# Mutating an antibody Fv against a TfoX N-terminal domain

A surface that mixes charged side chains with exposed nonpolar ones poses a double problem: a binder must cover the greasy patches while giving each nearby charge a partner or access to water. The target here, a TfoX N-terminal domain-containing protein from Maricaulaceae, presents such a surface, built largely from loops. All structures and binding effects below are computational predictions, with no experimental measurement behind them.

Target: MAYDPDLVDRMEAALVALGQRPERRRMFGGIALMIGGNMSFGTSRDELHVRVGPDQYVAALAKPGAREMDLTGRVMTGWVTVDGPSDLDDEALSAWAKMTTDFVTTLPVK

Starting Fv: VH: EVQLQQSGAELVKPGASVKLSCTASGFTLTRRDTHWVKQRPEQGLEWIGRINRKDGKTKYDPKFQGKATITADTSSNSAYLQLSSLTSEDTAVYYCSREGVVAPLEYWGQGTLVTVSA VL: DIQMTQSPSSLSASLGGKVTITCKASQDIFNFLAWYQHKPGKGPRLLIHYASYRAPGIPSRFSGSGSGRDYSFSISNLEPEDIATYYCLQYFPGDTFGGGTKLEIK

Structure prediction before any mutation:
């Protein structure tokens, strides 16, 4: 597994600041943060994968550094990939954390 | 306003081939896939396959490998379904559909009836 | 390959009533599930995508829910135009329809 541990700490802190109780889980060759048993965002290598859902998808794709998430050659709509996430400042990272929290908290707790 | 117009009904003999067309208008989503779906009389919907309009890559349900061939022509904004070695099992209505930005199979053609009759 | 088990295959209900249809996937499909209405002589109509999001123009009496492998679709305040066959579709990573549910209104 290849990921930036300091980035994971920052991601977790951003979710905690939003009132969430994230749990870490190994996924996608890296670490994902779960909210109520649902994946929110995660990181592997030099990528951040953010679950934003269908209502936020177009807006999320328009943000700097965002692109479609491709899994096994098929676009995974409702998710975006952000390259170089360790270079994001805290405000930008918190904005991504808010987007995924806004969607994931609408899902049933598992 | 997105519209998918399919070619007209076909009456064909067993063992022949047929090529159905689906032309989109009012549509700018060139990156999204076009799908083909089969419905036999009194049966449910069966997914046949899809084609990615950008790179031309296809994916088929295993039941239709060797039976169905999906192609696209970007210049005419059209997709095609060719069915080969027709049998009575191929008598059905065939629908084309296109994905939306976030939704699957959002836009649908009116359907094309293919009747295979000896 | 992902299998979709849709239940029931048919049902009958009264005008103004409520019906619920379920689809179970053979594995987690991460809310990549849609619901369609299909009437004879017309192309299918998208009702719900991403498990619970209504397509544009779809009345709120149509609703969807679920996650993981288990998904539900409901129609409340049934109207005569709701006579149709309803299908779920799993659309990532593959594309698989459920077997369909024929709705009759008595």

Numbering is sequential along each chain. Antibody residues are marked VH or VL, and unmarked residues belong to the target. Each variant is made from, and compared with, the best design so far.

## VL N31E

VL N31, in CDR-L1, only grazes R51 and L107. Glutamate here is predicted to boost binding and is carried forward. It forms salt bridges with R51 and K110, probably supplying a countercharge that the neutral amide could not. VL Y50 also gains packing against G78 and a hydrogen bond to the T77 backbone.

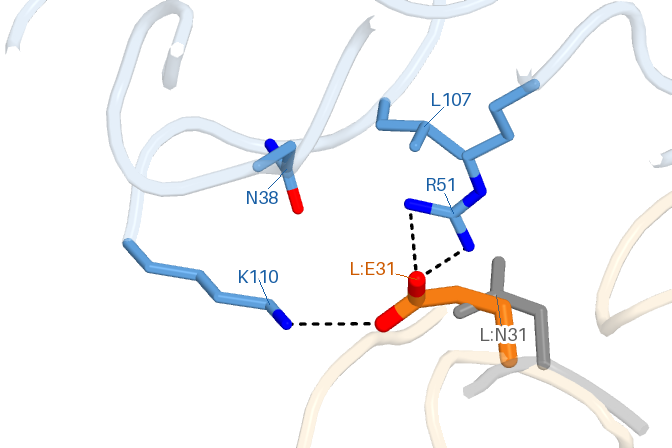
VL N31E beside N38, R51, L107 and K110, with the old side chain gray, the new one orange and target residues blue. Here and below, any dashes link polar atoms that lie close in one sampled model; the text follows the consensus of the predictions, so the two can differ.

## VL Y53V

VL Y53, in CDR-L2, rests against P54, D55 and F103. Valine is predicted to diminish binding sharply, and no reliable pose emerges. Its short branch may be unable to cover this helical surface as the ring does.

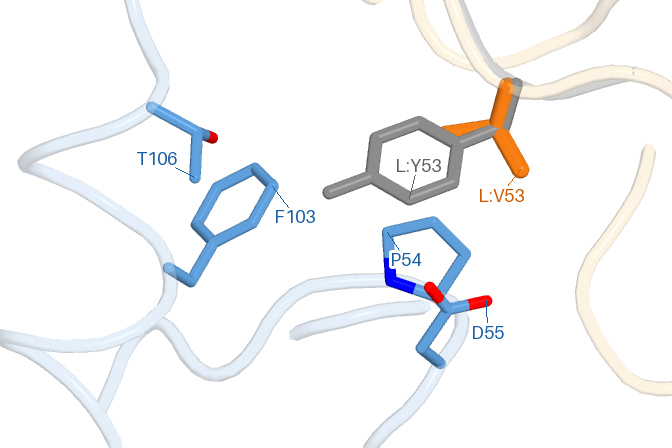
VL Y53V, overlaid on the earlier pose, with P54, D55, F103 and T106.

## VL E31R

VL E31 pairs with R51 and K110. Reversing its charge is predicted to diminish binding greatly. The complex cannot be modelled with confidence, plausibly because arginine removes both salt bridges and faces two positive residues.

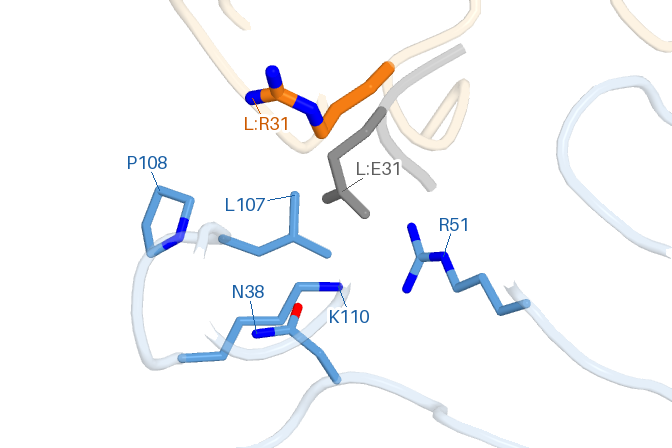
VL E31R with N38, R51, L107, P108 and K110.

## VL E31D

Aspartate keeps the charge with which VL E31 engages R51 and K110, but is one methylene shorter. It is predicted to diminish binding severely, leaving no dependable pose. Charge alone seems insufficient, and the carboxylate may need glutamate's reach.

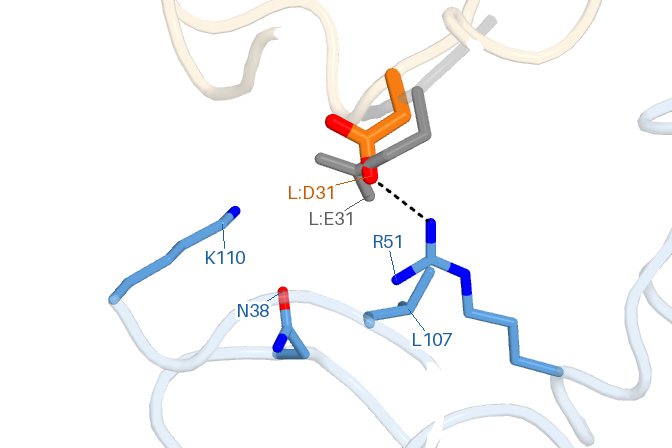
VL E31D near N38, R51, L107 and K110.

## VL F92D

In CDR-L3, VL F92 lies against L71 and M76. The change to aspartate is predicted to diminish binding substantially, and the pose becomes uncertain. A carboxylate is likely a poor substitute for a ring beside these two nonpolar side chains.

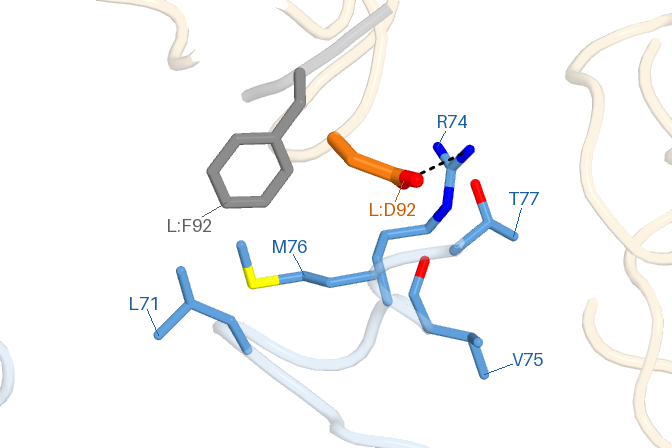
VL F92D with L71, R74, V75, M76 and T77.

## VH V102L

VH V102, in CDR-H3, contacts P54 and Y57, and its backbone hydrogen-bonds to T77. Leucine is predicted to diminish binding markedly. It keeps Y57 and the backbone bond but loses P54. Elsewhere, VL Y50 loses its bond to T77 while VL E31 gains contact with L107. The longer side chain may shift how the Fv sits.

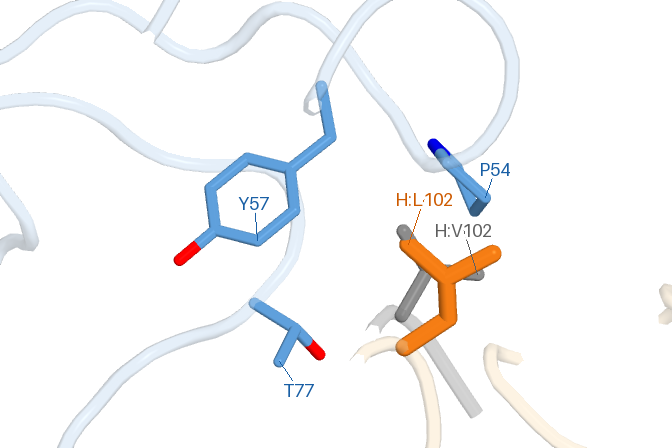
VH V102L beside P54, Y57 and T77.

## VH R31Y

VH R31, in CDR-H1, packs against E68 and forms a salt bridge with it. With tyrosine, predicted binding is essentially unchanged, and the mutation is not kept. The ring makes no lasting target contact, suggesting that this particular bridge contributes little overall.

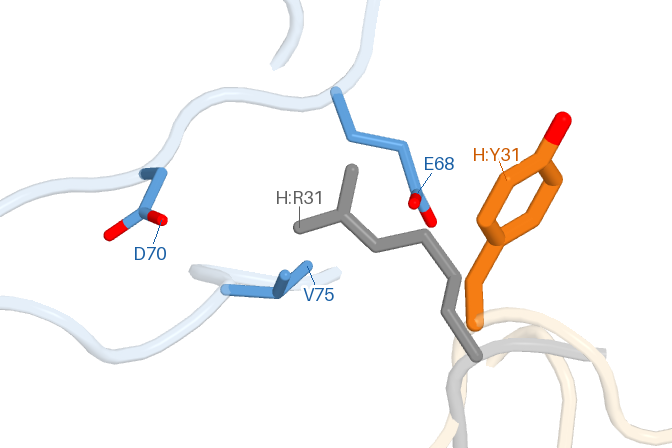
VH R31Y with E68, D70 and V75.

## VH V101L

VH V101, in CDR-H3, brushes Y57, V58 and T77. Leucine is predicted to leave binding about the same, so valine stays. The larger side chain adds only a glancing contact with E68, apparently finding no pocket to fill.

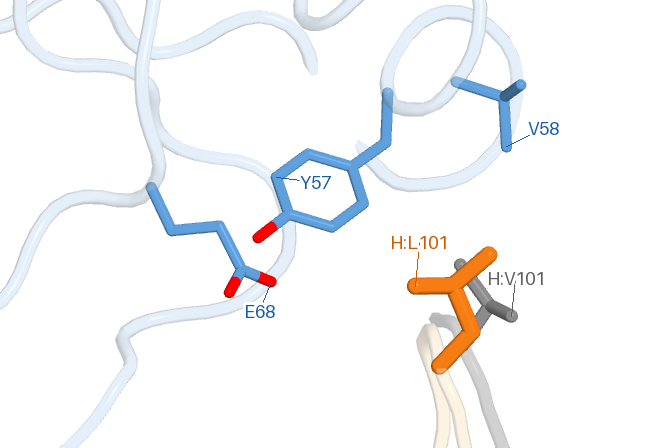
VH V101L near Y57, V58 and E68.

## VH V101N

Asparagine puts an amide where VH V101 lightly meets Y57, V58 and T77. This variant is predicted to diminish binding drastically and has no trustworthy pose. Such faint contacts hardly explain the loss. Since leucine is tolerated, nonpolar character may matter here, perhaps for the loop's shape.

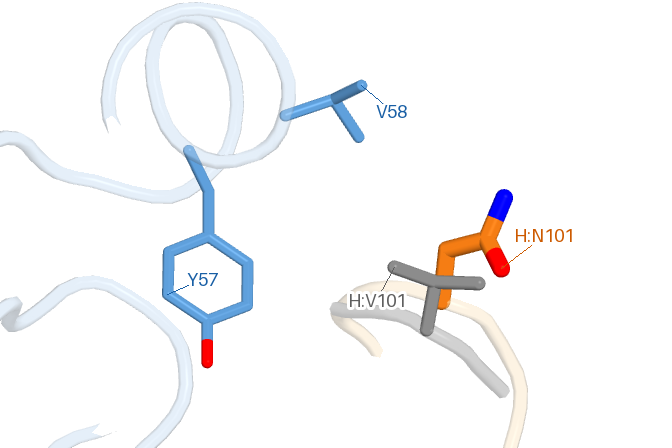
VH V101N near Y57 and V58.

## VL Y91R

VL Y91, in CDR-L3, hydrogen-bonds to R74 through its backbone. Arginine is predicted to diminish binding. The backbone bond survives, but a positive charge now sits near R74, and the salt bridge from VH E99 to R74 disappears. These changes probably outweigh a new VL G94 backbone bond to R74 and a bridge between VH R53 and E68.

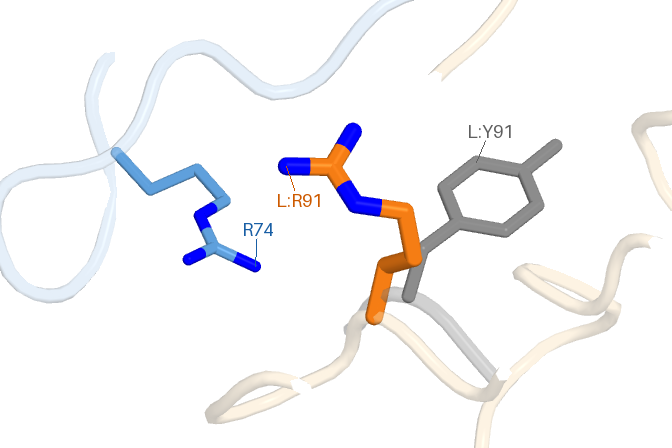
VL Y91R beside R74.

## VL Y53W

Tryptophan enlarges the ring that VL Y53 lays against P54, D55 and F103. The mutation is predicted to diminish binding considerably, with no confident placement of the Fv. The bulkier indole may fit this surface less well.

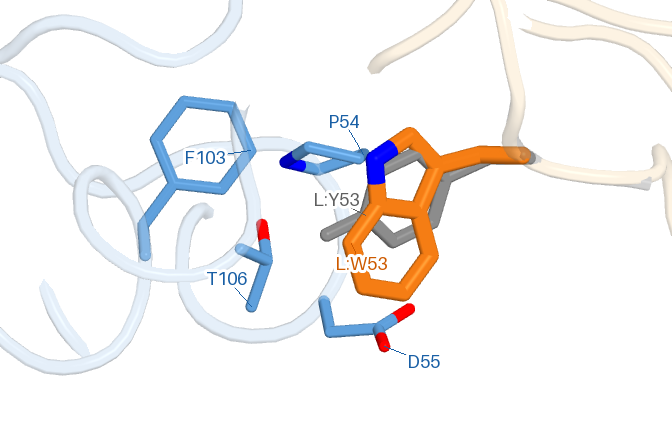
VL Y53W with P54, D55, F103 and T106.

## VH R31K

Lysine preserves the positive charge of VH R31, which is paired with E68. It is predicted to boost binding and joins the best design so far. VH K31 itself has no stable target contact. Instead, VH R53 bridges to E68 and VH N52 bonds to the G73 backbone, while VL H49 loses P54 and VL Y50 loses G78. The benefit seems indirect, though merely vacating E68 cannot explain it, since tyrosine does that too.

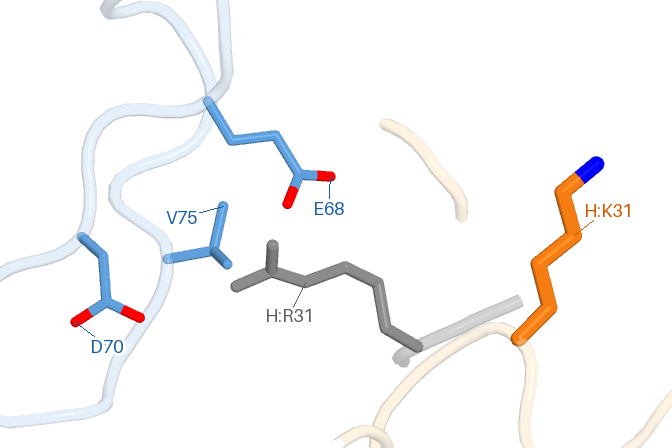
VH R31K with E68, D70 and V75.

## VH H35E

VH H35, in CDR-H1, makes only marginal contact with R74. Glutamate is predicted to diminish binding steeply, and no credible pose is found. An acid near R74 might seem complementary, but it could crowd the negative charges of VH E99 and VL D95 or disturb the Fv's own packing. The contacts do not settle the cause.

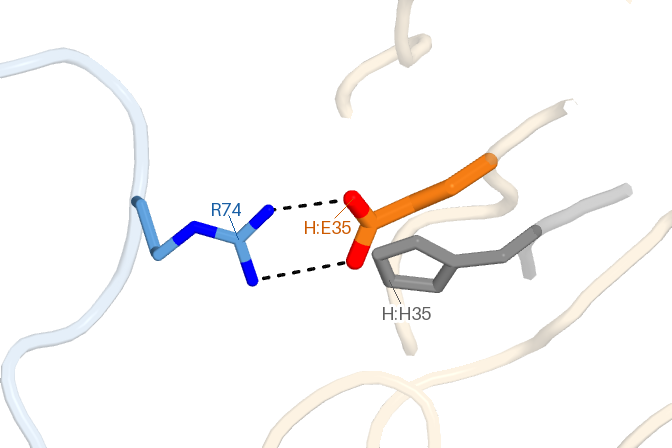
VH H35E beside R74.

## VL Y53W revisited

With VH K31 present, VL Y53 contacts P54 and D55. Tryptophan is again predicted to diminish binding, though less severely. It packs against P54, D55 and F103 and hydrogen-bonds to D55. These added contacts do not account for the loss, which may reflect a cost of accommodating the larger ring.

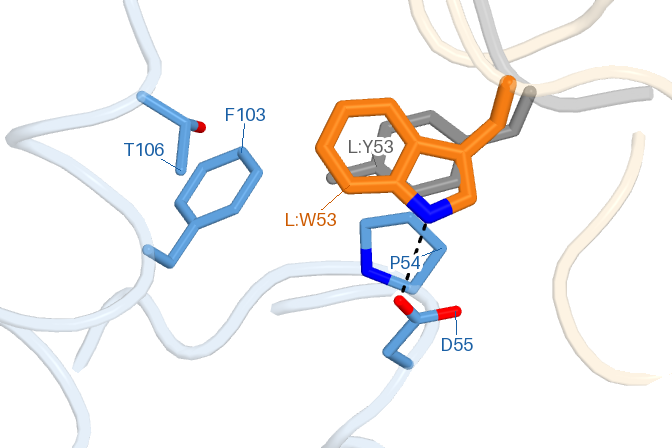
VL Y53W near P54, D55, F103 and T106.

## VH E99D

VH E99, in CDR-H3, forms a salt bridge with R74. Shortening it to aspartate is predicted to boost binding, and the mutation is retained. The bridge persists, while VL F30 gains packing on M27, VL F32 on W79 and VL F92 on T72. R74 loses its contacts with VL F92 and the VL Y91 backbone. The shorter acid may let VL settle more favorably against the target.

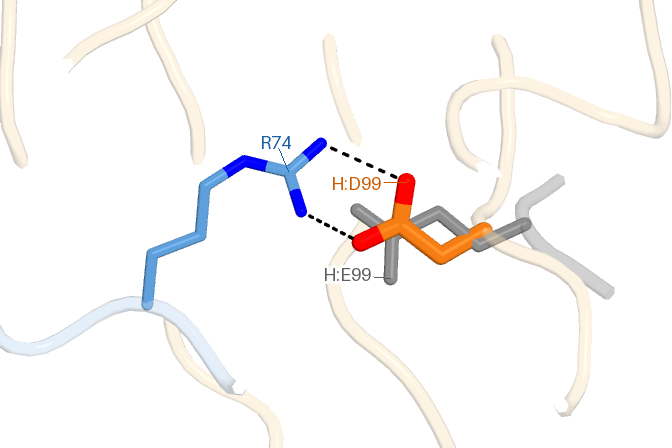
VH E99D beside R74.

## VL F32L

VL F32, in CDR-L1, packs against M76 and W79. Leucine is predicted to boost binding and is kept. It touches only M76, but VL Y50 gains a hydrogen bond to R51, and VH R50 replaces VH N52 in bonding to the G73 backbone. A smaller nonpolar side chain may give its neighbors room to adjust.

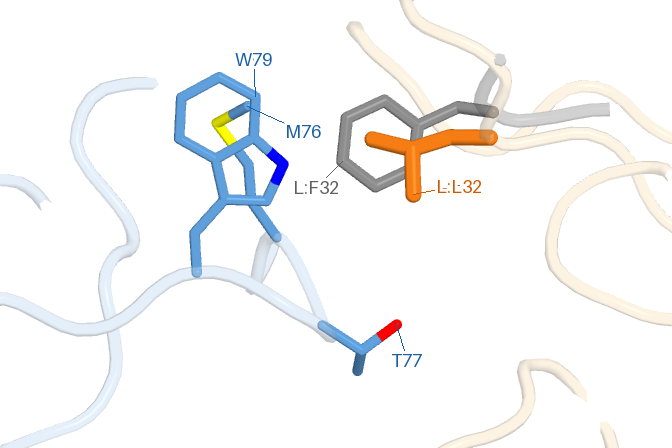
VL F32L with M76, T77 and W79.

## What the predictions favor

The best design combines VL N31E, VL F32L, VH R31K and VH E99D. Its interface is modelled confidently, and its predicted binding is far better than that of the starting Fv.

Final Fv: VH: EVQLQQSGAELVKPGASVKLSCTASGFTLTKRDTHWVKQRPEQGLEWIGRINRKDGKTKYDPKFQGKATITADTSSNSAYLQLSSLTSEDTAVYYCSRDGVVAPLEYWGQGTLVTVSA VL: DIQMTQSPSSLSASLGGKVTITCKASQDIFELLAWYQHKPGKGPRLLIHYASYRAPGIPSRFSGSGSGRDYSFSISNLEPEDIATYYCLQYFPGDTFGGGTKLEIK

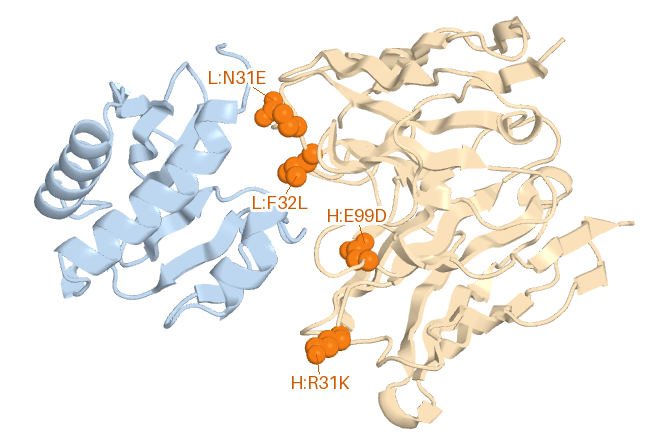
The final complex, with the target pale blue, the Fv pale orange and mutated side chains as orange spheres.

The predictions favor acids of the right length opposite the target's positive charges. Glutamate at VL 31 serves R51 and K110, joined at K110 by VL D28, while aspartates at VH 99 and VL 95 hold R74. Opposite the acidic residues, VH R32 pairs with E68 and VH R53 with E68 and D70. At VH 31, lysine is preferred despite making no steady contact.

The nonpolar patches favor fit over bulk. Leucine at VL 32 and phenylalanine at VL 92 cover M76. Valine at VH 102 and tyrosines at VL 50 and VL 53 meet P54, with VL Y50 also reaching F103.

The changes to avoid are arginine at VL 31 or VL 91, aspartate at VL 31 or VL 92, glutamate at VH 35, asparagine at VH 101, leucine at VH 102, and valine or tryptophan at VL 53. Neither matching charge nor extra contact is enough by itself to improve predicted binding.